# Reading an antibody interface one mutation at a time: a NIPSNAP domain-containing protein

The target is a bacterial NIPSNAP domain-containing protein, possibly one domain of it: MLHLMYLLKPTQKAHLDMTAFWHWVEKRDEWFYRTLEMTGERRWYVRTIGDNVHCLEHYVTFADEAAWGQYRSAVSKLCKDPEWEKIRTEQSLWWEILDSSLLNDAPFIVNLRK

The starting binder is an antibody Fv, with a heavy chain (HC) and a light chain (LC), each numbered straight through from its first residue: VH: QVQLQESGAEVMKPGASVKISCKATGYTFTGYWMEWVKQRPGHGLEWIGEINPSSGSTYYNEKFKGKATFTADTSSNTAYMQLSSLTSEDSAVYYCARDTFVFAYWGQGTTLTVSS VL: DIELTQSPATLSVTPGDSVSLSCRASQSVLDNLHWYQQKSHESPRLLIKYASTLESGIPSRFSGSGSGTDFTLSINSVETEDFGMYFCQQNDLLPYTFGGGTKLEIK

The two are predicted to dock like this:
């Protein structure tokens, strides 16, 4: 299983009204993944201790490399739609992407579902 | 074809409660927020609030907290708004609308009349 | 709450005239300002989204402009079916709010 992670820093606009920020995050999550059926579970976390406190970590899973490839192709197609792309790029008003990574499962099994 | 079908007109007495329904067809009900809007003659349009049918999350305009309560039934693809402790100020047309960052689809409206 | 002030309250025009309707926000809403038409006894209809983007199926005589606090809906050569109420709406900040409306009526 593959895990895509984003580390996201809320902008100054977001800090001026954190209720509005979380409302936007919730609406964006449903909008972005609405047609992306190749994705698995999604998770949202807020960092509370350590580096980048109050930044968000967002995780989305893929069953395998084929699902990941399908995801990349689907997003590329969506980006060609001017209205979808306008909404996608509005994310820069609310957060900055600090980092992204793609992870594989560790080579051992701990009560996981494949 | 997206369609939002609201329940019929209501005539209620002060102090009663009413539940207005909004049945969604032609799209995935749980994929979109449902908005509720009030329109009184001479007062224009007022946003009451919204519900996410997938999570049950709600946001209310402060003016309507304690007045309006939203629910959603995913088995029937129907959103509901309950209005409590009705007064003549609640006499209005009530719309549901589907949110896709804009209100592109609206119900036909439900007329509520509160009188003795 | 973000107050949206529409002016004028009423426009009386003859079909074929061109008109502009104003909407002013009490603080910046960026381009999160949308325009609706409502004819008598009908639900609102989305005309313009994000200040200037024409909704699919809306005639090209409608256009929108502005950003921040000052917005304009323009109708080039008004037709008889255009008479009715016009509302602006913002969804930048909760609670979402509507302007008081401009009535477009036949002279």
């Amino acid at each position: 299983m593959l895990h895509l992670m984003y580390l996201l820093k809320p902008t100054q606009k977001a800090h001026l009204d954190m209720t509005a920020f979380w409302h936007w995050v919730e609406k964006r999550d449903e909008w972005f993944y609405r047609t992306l059926e190749m994705t698995g579970e999604r998770r949202w976390y807020v960092r509370t201790i350590g580096d980048n406190v109050h930044c968000l970590e967002h995780y989305v899973t893929f069953a395998d490399e084929a699902a990941w490839g399908q995801y990349r192709s689907a997003v590329s197609k969506l980006c060609k739609d001017p209205e979808w792309e306008k909404i996608r790029t509005e994310q820069s008003l609310w957060w900055e992407i600090l980092d992204s990574s793609l992870l594989n499962d560790a080579p051992f099994i701990v009560n996981l579902r494949k | 074809q997206v369609q939002l079908q609201e329940s019929g007109a209501e005539v209620m007495k002060p102090g009663a409660s009413v539940k207005i329904s909004c049945k969604a067809t032609g799209y995935t009900f749980t994929g979109y927020w449902m908005e509720w809007v009030k329109q009184r003659p001479g007062h224009g349009l007022e946003w009451i609030g919204e519900i996410n049918p997938s999570s049950g999350s709600t946001y209310y305009n402060e003016k309507f907290k304690g007045k309006a309560t939203f629910t959603a039934d995913t088995s029937s693809n129907t959103a509901y708004m309950q209005l409590s402790s009705l007064t003549s100020e609640d006499s209005a047309v009530y719309y549901c609308a589907r949110d896709t960052f804009v209100f592109a689809y609206w119900g036909q409206g439900t007329t509520l009349t509160v009188s003795s | 709450d973000i107050e949206l002030t529409q002016s004028p309250a009423t426009l009386s025009v003859t079909p074929g005239d061109s008109v502009s309707l104003s909407c002013r926000a009490s603080q910046s809403v960026l381009d999160n300002l949308h325009w609706y038409q409502q004819k008598s006894h009908e639900s609102p209809r989305l005309l313009i989204k994000y200040a200037s983007t024409l909704e699919s199926g809306i005639p090209s005589r409608f256009s929108g402009s502005g950003s921040g606090t000052d917005f304009t809906l323009s109708i080039n050569s008004v037709e008889t079916e255009d008479f009715g109420m016009y509302f602006c709406q913002q969804n930048d900040l909760l609670p979402y709010t509507f302007g008081g409306g401009t009535k477009l009526e036949i002279k």

Nothing here has been tested at the bench: the structures, and every effect on binding, are a model's predictions.

## 1. LC K49Q

Our first mutant carries one mutation, K49Q, in the light-chain framework. In the starting design, LC K49 lies against target E83 and forms a salt bridge with it. Glutamine is still polar, but it has no charge.

Binding of the binder after K49Q is predicted to be far worse than that of the starting design, which stays as the incumbent. The model settles on no trustworthy placement for this mutant, so we can't read its new contacts. A plausible reason is the loss of the positive charge facing E83.

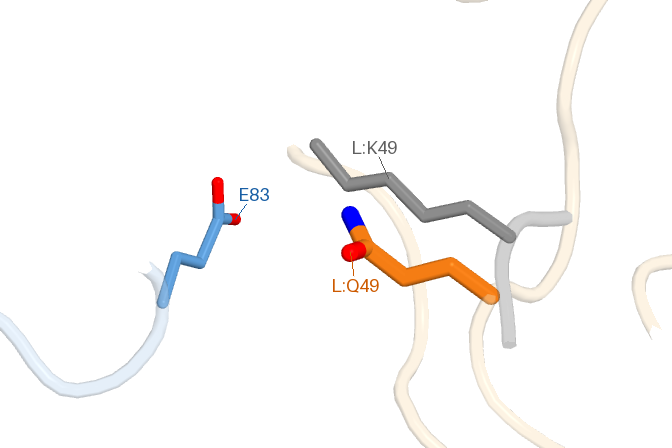
Close-up of LC K49Q with target E83; the old side chain is gray, the new one orange and the target's residue blue. Each close-up shows one of several predicted models, with close polar atoms joined by dashes; only those that persist from model to model count as bonds in the text.

## 2. HC G31H with HC S54R

Two mutations arrive together in the heavy chain: G31H in CDR-H1 and S54R in CDR-H2. G31 gives a hydrogen bond from its backbone to target R34. S54 has no lasting contact with the target.

It is through G31H and S54R that the binder is modified, and its affinity for the target is predicted to rise. This mutant becomes the incumbent, and both mutations carry forward. H31 keeps the backbone hydrogen bond and now also lies against R34. R54 forms a salt bridge with target E30, though it sits near the like-charged R42. The new charge pairing with E30 probably helps, but the two mutations aren't separated here, so neither gets the credit.

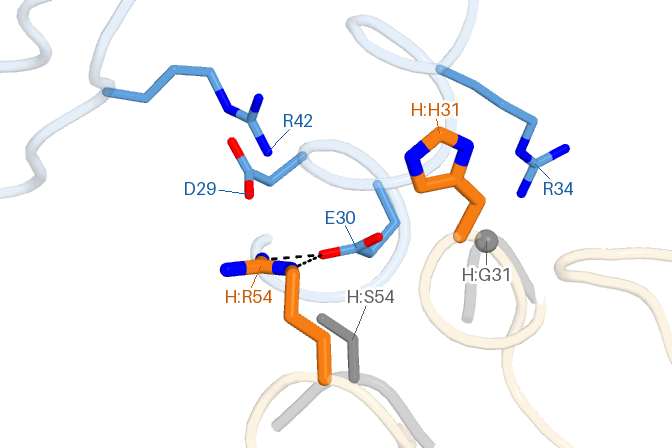
Close-up of HC G31H and HC S54R with target D29, E30, R34 and R42.

## 3. LC D31P with LC Y96L

Now the light chain, with D31P in CDR-L1 and Y96L in CDR-L3. D31 forms a salt bridge with target K86, while sitting close to E90, which is also acidic. Y96 makes only slight contact with target H23 and K27.

Versus the incumbent, D31P with Y96L is predicted to bind worse, so neither is kept. P31 now rests on target L93, and L96 has no stable contact. LC Y50 also loses its packing against E83, while LC D92 gains a salt bridge with target K13. Losing the negative charge opposite K86 may be part of the cost, though the pair can't be untangled.

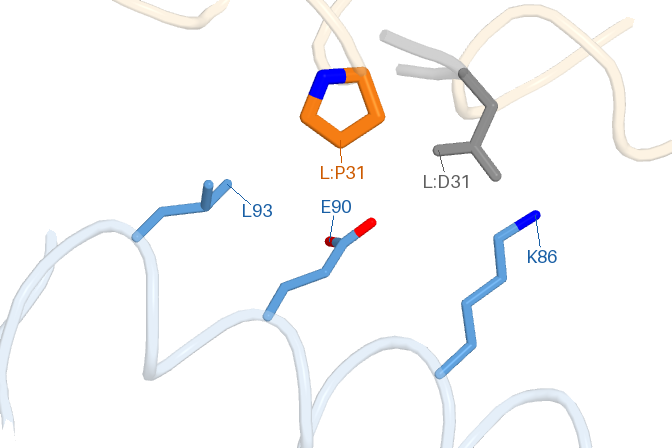
Close-up of LC D31P with target K86, E90 and L93.

## 4. HC T100S

This is a small trim in CDR-H3, T100S. In the incumbent, T100 packs against target W31 and hydrogen-bonds to target R34. Serine keeps the hydroxyl and drops a methyl group.

Binding of the binder after T100S is predicted to be on par with that of the incumbent, which stays in place. S100 keeps the hydrogen bond to R34 but no longer packs on W31. In the light chain, K49 loses its packing on E83 and Y50 its packing on I87. The surviving hydrogen bond may be why so little changes overall.

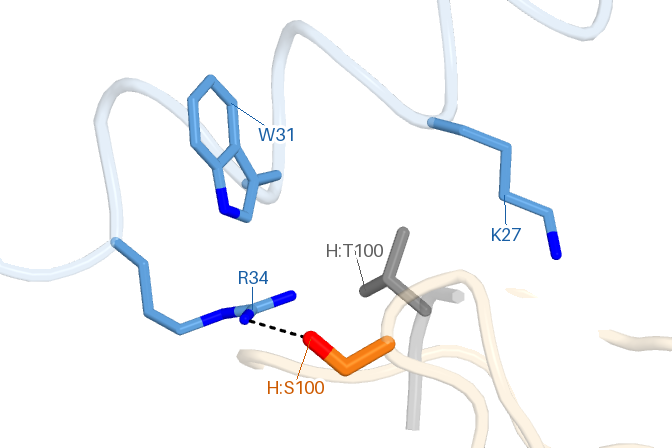
Close-up of HC T100S with target K27, W31 and R34.

## 5. LC D31R with LC Y96I

We return to the same two light-chain positions with different residues: D31R and Y96I. The starting point is as before, with D31 in its salt bridge to target K86 and Y96 only grazing H23 and K27.

It is through D31R and Y96I that the binder is modified, and its affinity for the target is predicted to fall sharply. The incumbent stands. The model offers no reliable pose, so the new contacts remain unknown. Arginine would put a positive charge where an acid had faced the positive K86, which is a likely problem, but Y96I changes at the same time.

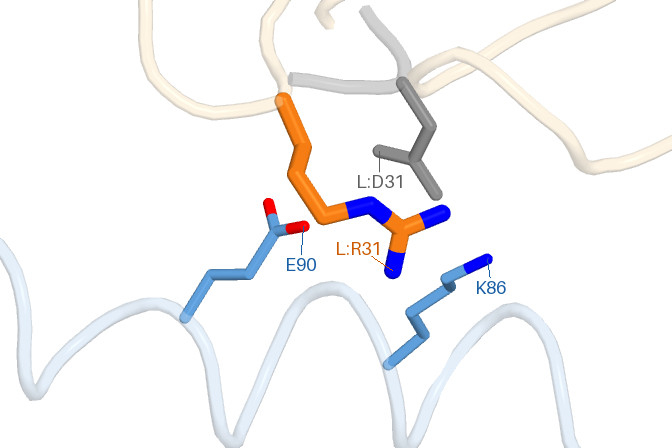
Close-up of LC D31R with target K86 and E90.

## 6. LC D31W with LC K49H

Here D31W and K49H come together. Both old residues hold salt bridges: LC D31 with target K86, and LC K49 with target E83.

Versus the incumbent, D31W with K49H is predicted to bind far worse, and the incumbent is unchanged. Again there is no dependable pose to inspect. Tryptophan has no charge and histidine is only weakly basic, so both charge pairings are probably lost or weakened. How the damage divides between them, this mutant can't tell us.

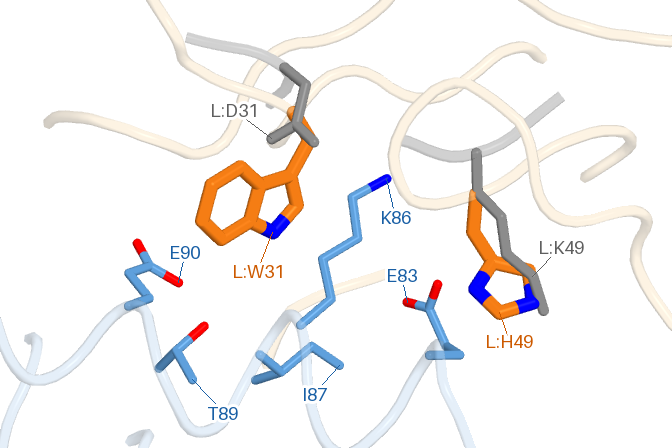
Close-up of LC D31W and LC K49H with target E83, K86, I87, T89 and E90.

## 7. HC W33F

Back to CDR-H1, for W33F. W33 packs against target E26 and K27. Phenylalanine is a smaller aromatic, without tryptophan's ring nitrogen.

Binding of the binder after W33F is predicted to be better than that of the incumbent, so W33F is carried forward alongside G31H and S54R. F33 still covers E26 and K27, and now reaches E30 as well. Nearby, HC N52 gains hydrogen bonds to E26 and E30, and HC S55 gains one to E26. One reading is that the smaller ring lets these polar neighbors settle closer to the acids.

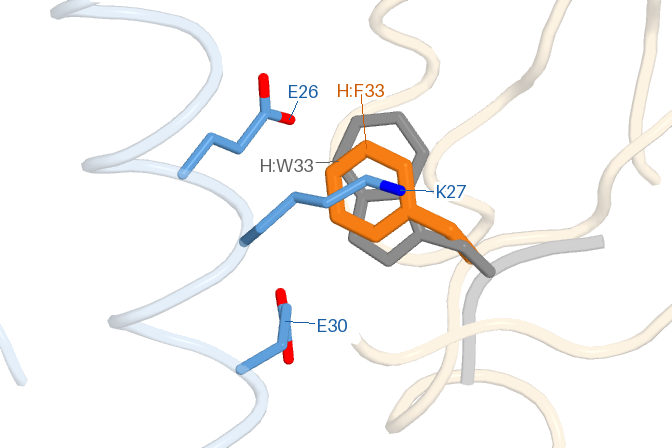
Close-up of HC W33F with target E26, K27 and E30.

## 8. HC Y32R

Next door is Y32R. In the incumbent, Y32 lies against target R34, an aromatic ring beside a positively charged side chain.

It is through Y32R that the binder is modified, and its affinity for the target is predicted to drop by a large margin. The incumbent stays. R32 does find a salt bridge with target E30, but it also sits beside R34, positive next to positive. HC N52 loses both its hydrogen bond to E30 and its packing there, and HC H31 comes away from R34. The likely lesson is that one new salt bridge doesn't pay for that crowding of like charge.

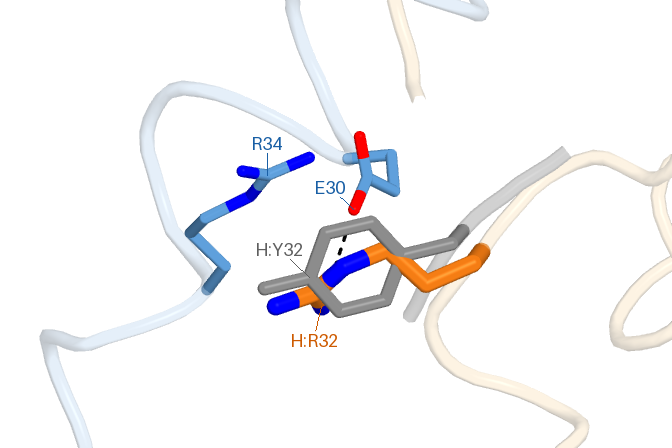
Close-up of HC Y32R with target E30 and R34.

## 9. LC N91S

This one is subtler: N91S in CDR-L3. N91 has no stable contact with the target, so any effect would have to be indirect.

Versus the incumbent, N91S is predicted to bind worse, and it is not kept. S91 doesn't touch the target either. The differences appear elsewhere: HC F101 loses its packing on target W31 and I87, and LC Y96 loses a hydrogen bond to K27. Those losses agree with the result, but the contacts don't show how this mutation would cause them.

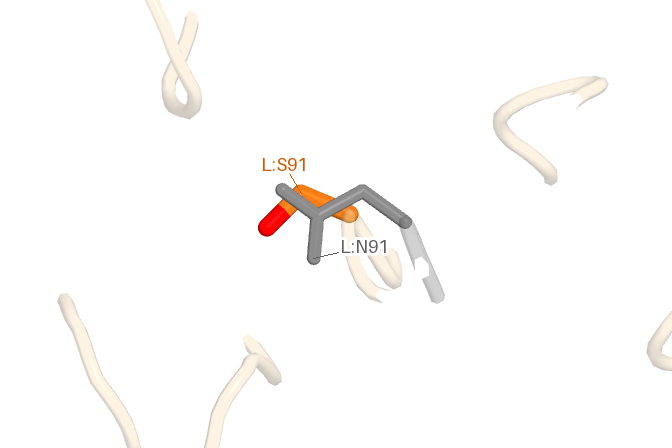
Close-up of LC N91S, with no target residue near enough to be drawn.

## 10. HC D99V

In CDR-H3 we have D99V. D99 forms a salt bridge with target K27, a lysine that HC E35 also engages through charge.

Binding of the binder after D99V is predicted to be worse than that of the incumbent, which remains. V99 scarcely meets K27, and LC Y96 loses its packing on target H23. Valine can offer the lysine neither a charge nor a hydrogen bond, and that is the probable reason.

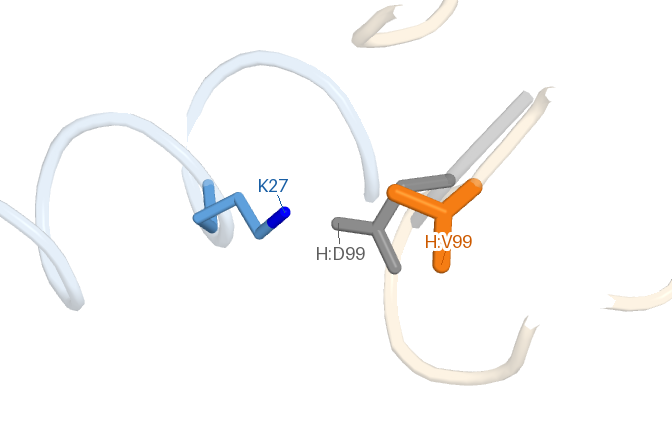
Close-up of HC D99V with target K27.

## 11. HC R54K with LC D31W

This mutant pairs R54K in the heavy chain with D31W in the light chain. R54 both packs on target E30 and forms a salt bridge with it, close to R42. D31 has its usual salt bridge with K86.

It is through R54K and D31W that the binder is modified, and its affinity for the target is predicted to fall a long way. The incumbent holds. K54 keeps the salt bridge but not the packing, and HC F33 and HC N52 both lose their contacts with E30. W31 lies against K86 and E90, and LC N32 gains a hydrogen bond to E90. Giving up the charge pairing with K86 may matter, but the two mutations can't be judged apart.

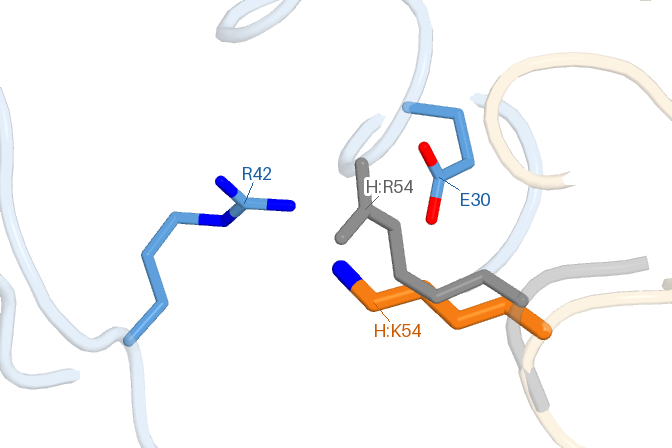
Close-up of HC R54K with target E30 and R42.

## 12. HC N52V

Still in CDR-H2, the mutation is N52V. N52 hydrogen-bonds to both target E26 and E30, and packs on E30.

Versus the incumbent, N52V is predicted to bind worse, so asparagine stays. V52 packs on E26 and nothing more. The salt bridge between HC E35 and target K27 also disappears, as does LC Y96's packing on H23. A nonpolar side chain can't hydrogen-bond to two acids, which probably explains much of the loss.

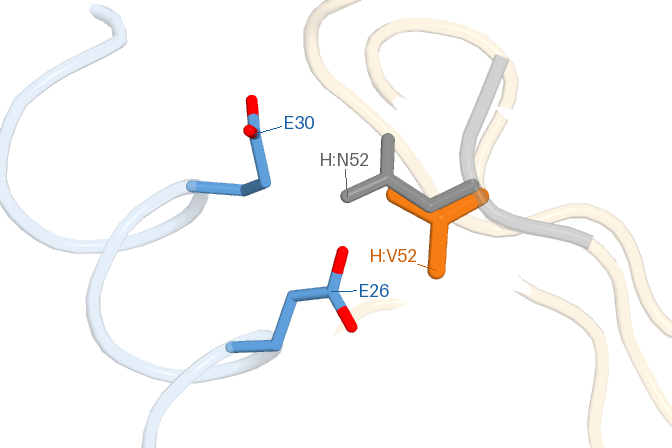
Close-up of HC N52V with target E26 and E30.

## 13. LC L30Y

In CDR-L1 we try L30Y. L30 makes only glancing contact with target L93, so there is room to gain.

Binding of the binder after L30Y is predicted to be on par with that of the incumbent, which we keep. Y30 does pack on target K13 and L93, and HC Y32 picks up a hydrogen bond to R34. Against that, HC F33 loses its packing on E30. The gains and the loss may roughly cancel.

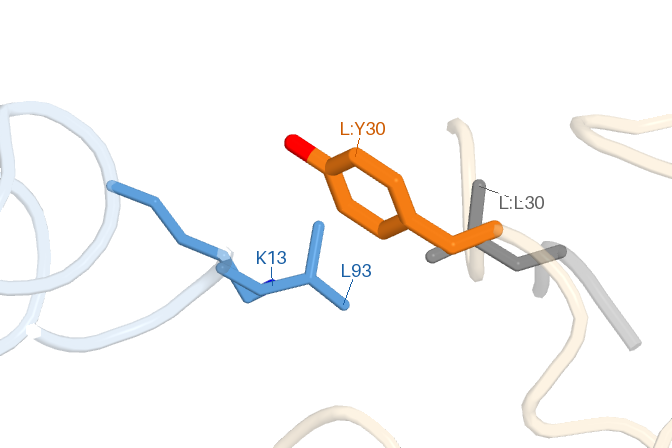
Close-up of LC L30Y with target K13 and L93.

## 14. HC D99S

We come back to HC position 99, this time with D99S. The aspartate is still in its salt bridge with target K27. Serine is small, polar and uncharged.

It is through D99S that the binder is modified, and its affinity for the target is predicted to rise. D99S joins the mutations carried forward. S99 replaces the salt bridge with a hydrogen bond to K27, while LC Y96 loses its own. Keeping a polar partner for K27 may be why serine fares better than valine; why it also beats aspartate, the contacts don't explain.

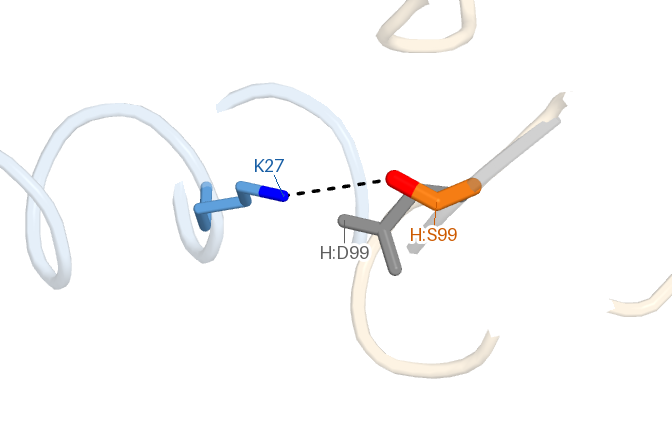
Close-up of HC D99S with target K27.

## 15. HC S55A

The mutation is S55A, in CDR-H2. S55 hydrogen-bonds to target E26, and alanine simply removes that hydroxyl.

Versus the incumbent, S55A is predicted to bind equally well, so the incumbent stays as it is. A55 hardly meets E26, and the hydrogen bond is gone. Other polar heavy-chain residues also serve E26, which may be why this one can be spared.

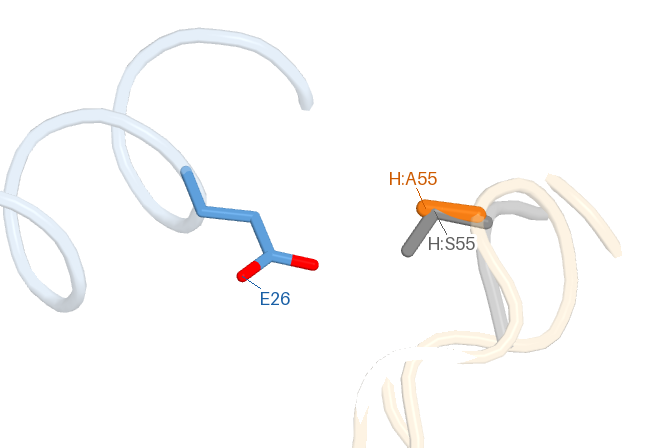
Close-up of HC S55A with target E26.

## 16. LC L93G

In CDR-L3 we have L93G. LC L93, not to be confused with the target's own L93, just brushes target D17.

Binding of the binder after L93G is predicted to be on par with that of the incumbent, which doesn't change. G93 has no lasting contact. So little was there to lose that a flat result is unsurprising.

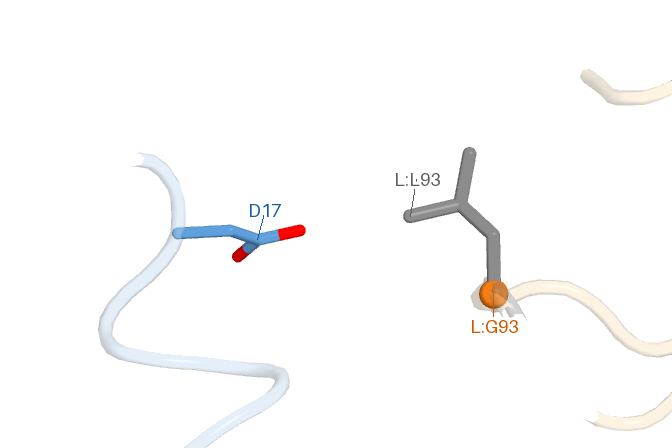
Close-up of LC L93G with target D17.

## 17. LC N91S, again

N91S returns, now in a binder that carries HC S99 instead of D99. As before, N91 has no stable contact with the target.

It is through N91S that the binder is modified, and its affinity for the target is predicted to hold steady. The incumbent is kept. S91 makes no contact either, and this time no others are lost. The earlier penalty therefore seems to depend on the surrounding design, or to be uncertain in itself; the contacts don't say which.

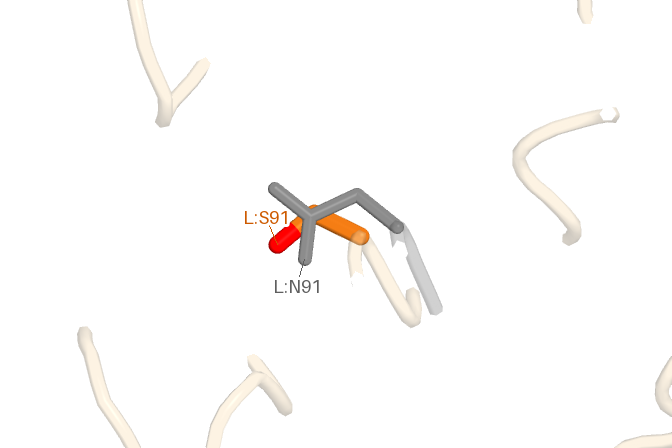
Close-up of LC N91S in the later design, with no target residue near enough to be drawn.

## The design we end with

The best design is the mutant from trial 14, with HC G31H, S54R, W33F and D99S, and it is predicted to bind far better than the start: VH: QVQLQESGAEVMKPGASVKISCKATGYTFTHYFMEWVKQRPGHGLEWIGEINPRSGSTYYNEKFKGKATFTADTSSNTAYMQLSSLTSEDSAVYYCARSTFVFAYWGQGTTLTVSS VL: DIELTQSPATLSVTPGDSVSLSCRASQSVLDNLHWYQQKSHESPRLLIKYASTLESGIPSRFSGSGSGTDFTLSINSVETEDFGMYFCQQNDLLPYTFGGGTKLEIK

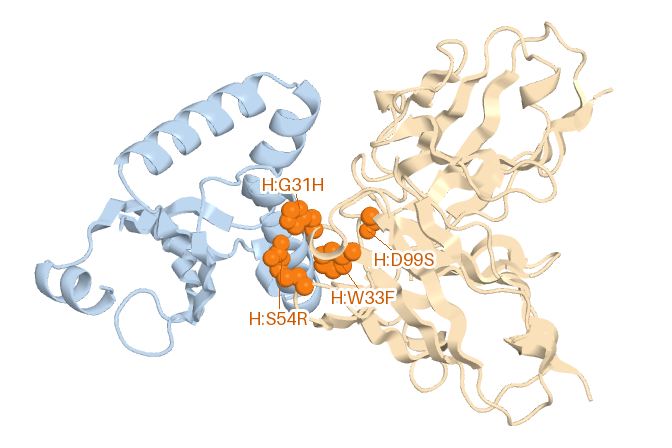
The whole final complex, with the target pale blue, the binder pale orange, and the side chains that differ from the start shown as orange spheres.

## What this target wants from a binder

The site is mostly helical and thick with charge, and the predictions favor a binder that answers each charge in kind. Target E26 and E30 want polar or positive partners. HC N52 serves both, and valine there is predicted to cost binding. R54 pairs with E30, but it arrived together with H31, so its own share is unknown. HC S55 also bonds to E26, yet looks dispensable.

Target K27 wants acids or hydrogen-bonding groups. HC E35 and E50 supply the charge, and at HC position 99 serine is favored over aspartate, with valine the poorest of the three. Beside target R34, an aromatic at HC 32 is favored over arginine. At HC 33, phenylalanine is favored over tryptophan.

On the light chain, K49 opposite E83 is best left alone: glutamine by itself is predicted to be very costly, and histidine did badly in company with D31W. D31 opposite K86 also looks worth keeping. Proline, arginine and tryptophan all accompany losses there, but always alongside a second mutation, so that advice is less certain.

What to avoid, then, is removing a charge that has a partner, setting positive beside R34, or putting a purely nonpolar side chain where E26, E30 or K27 needs a polar one. Positions with little or no contact, such as LC L30 and L93, offer little in these predictions, and LC N91 gives no consistent answer.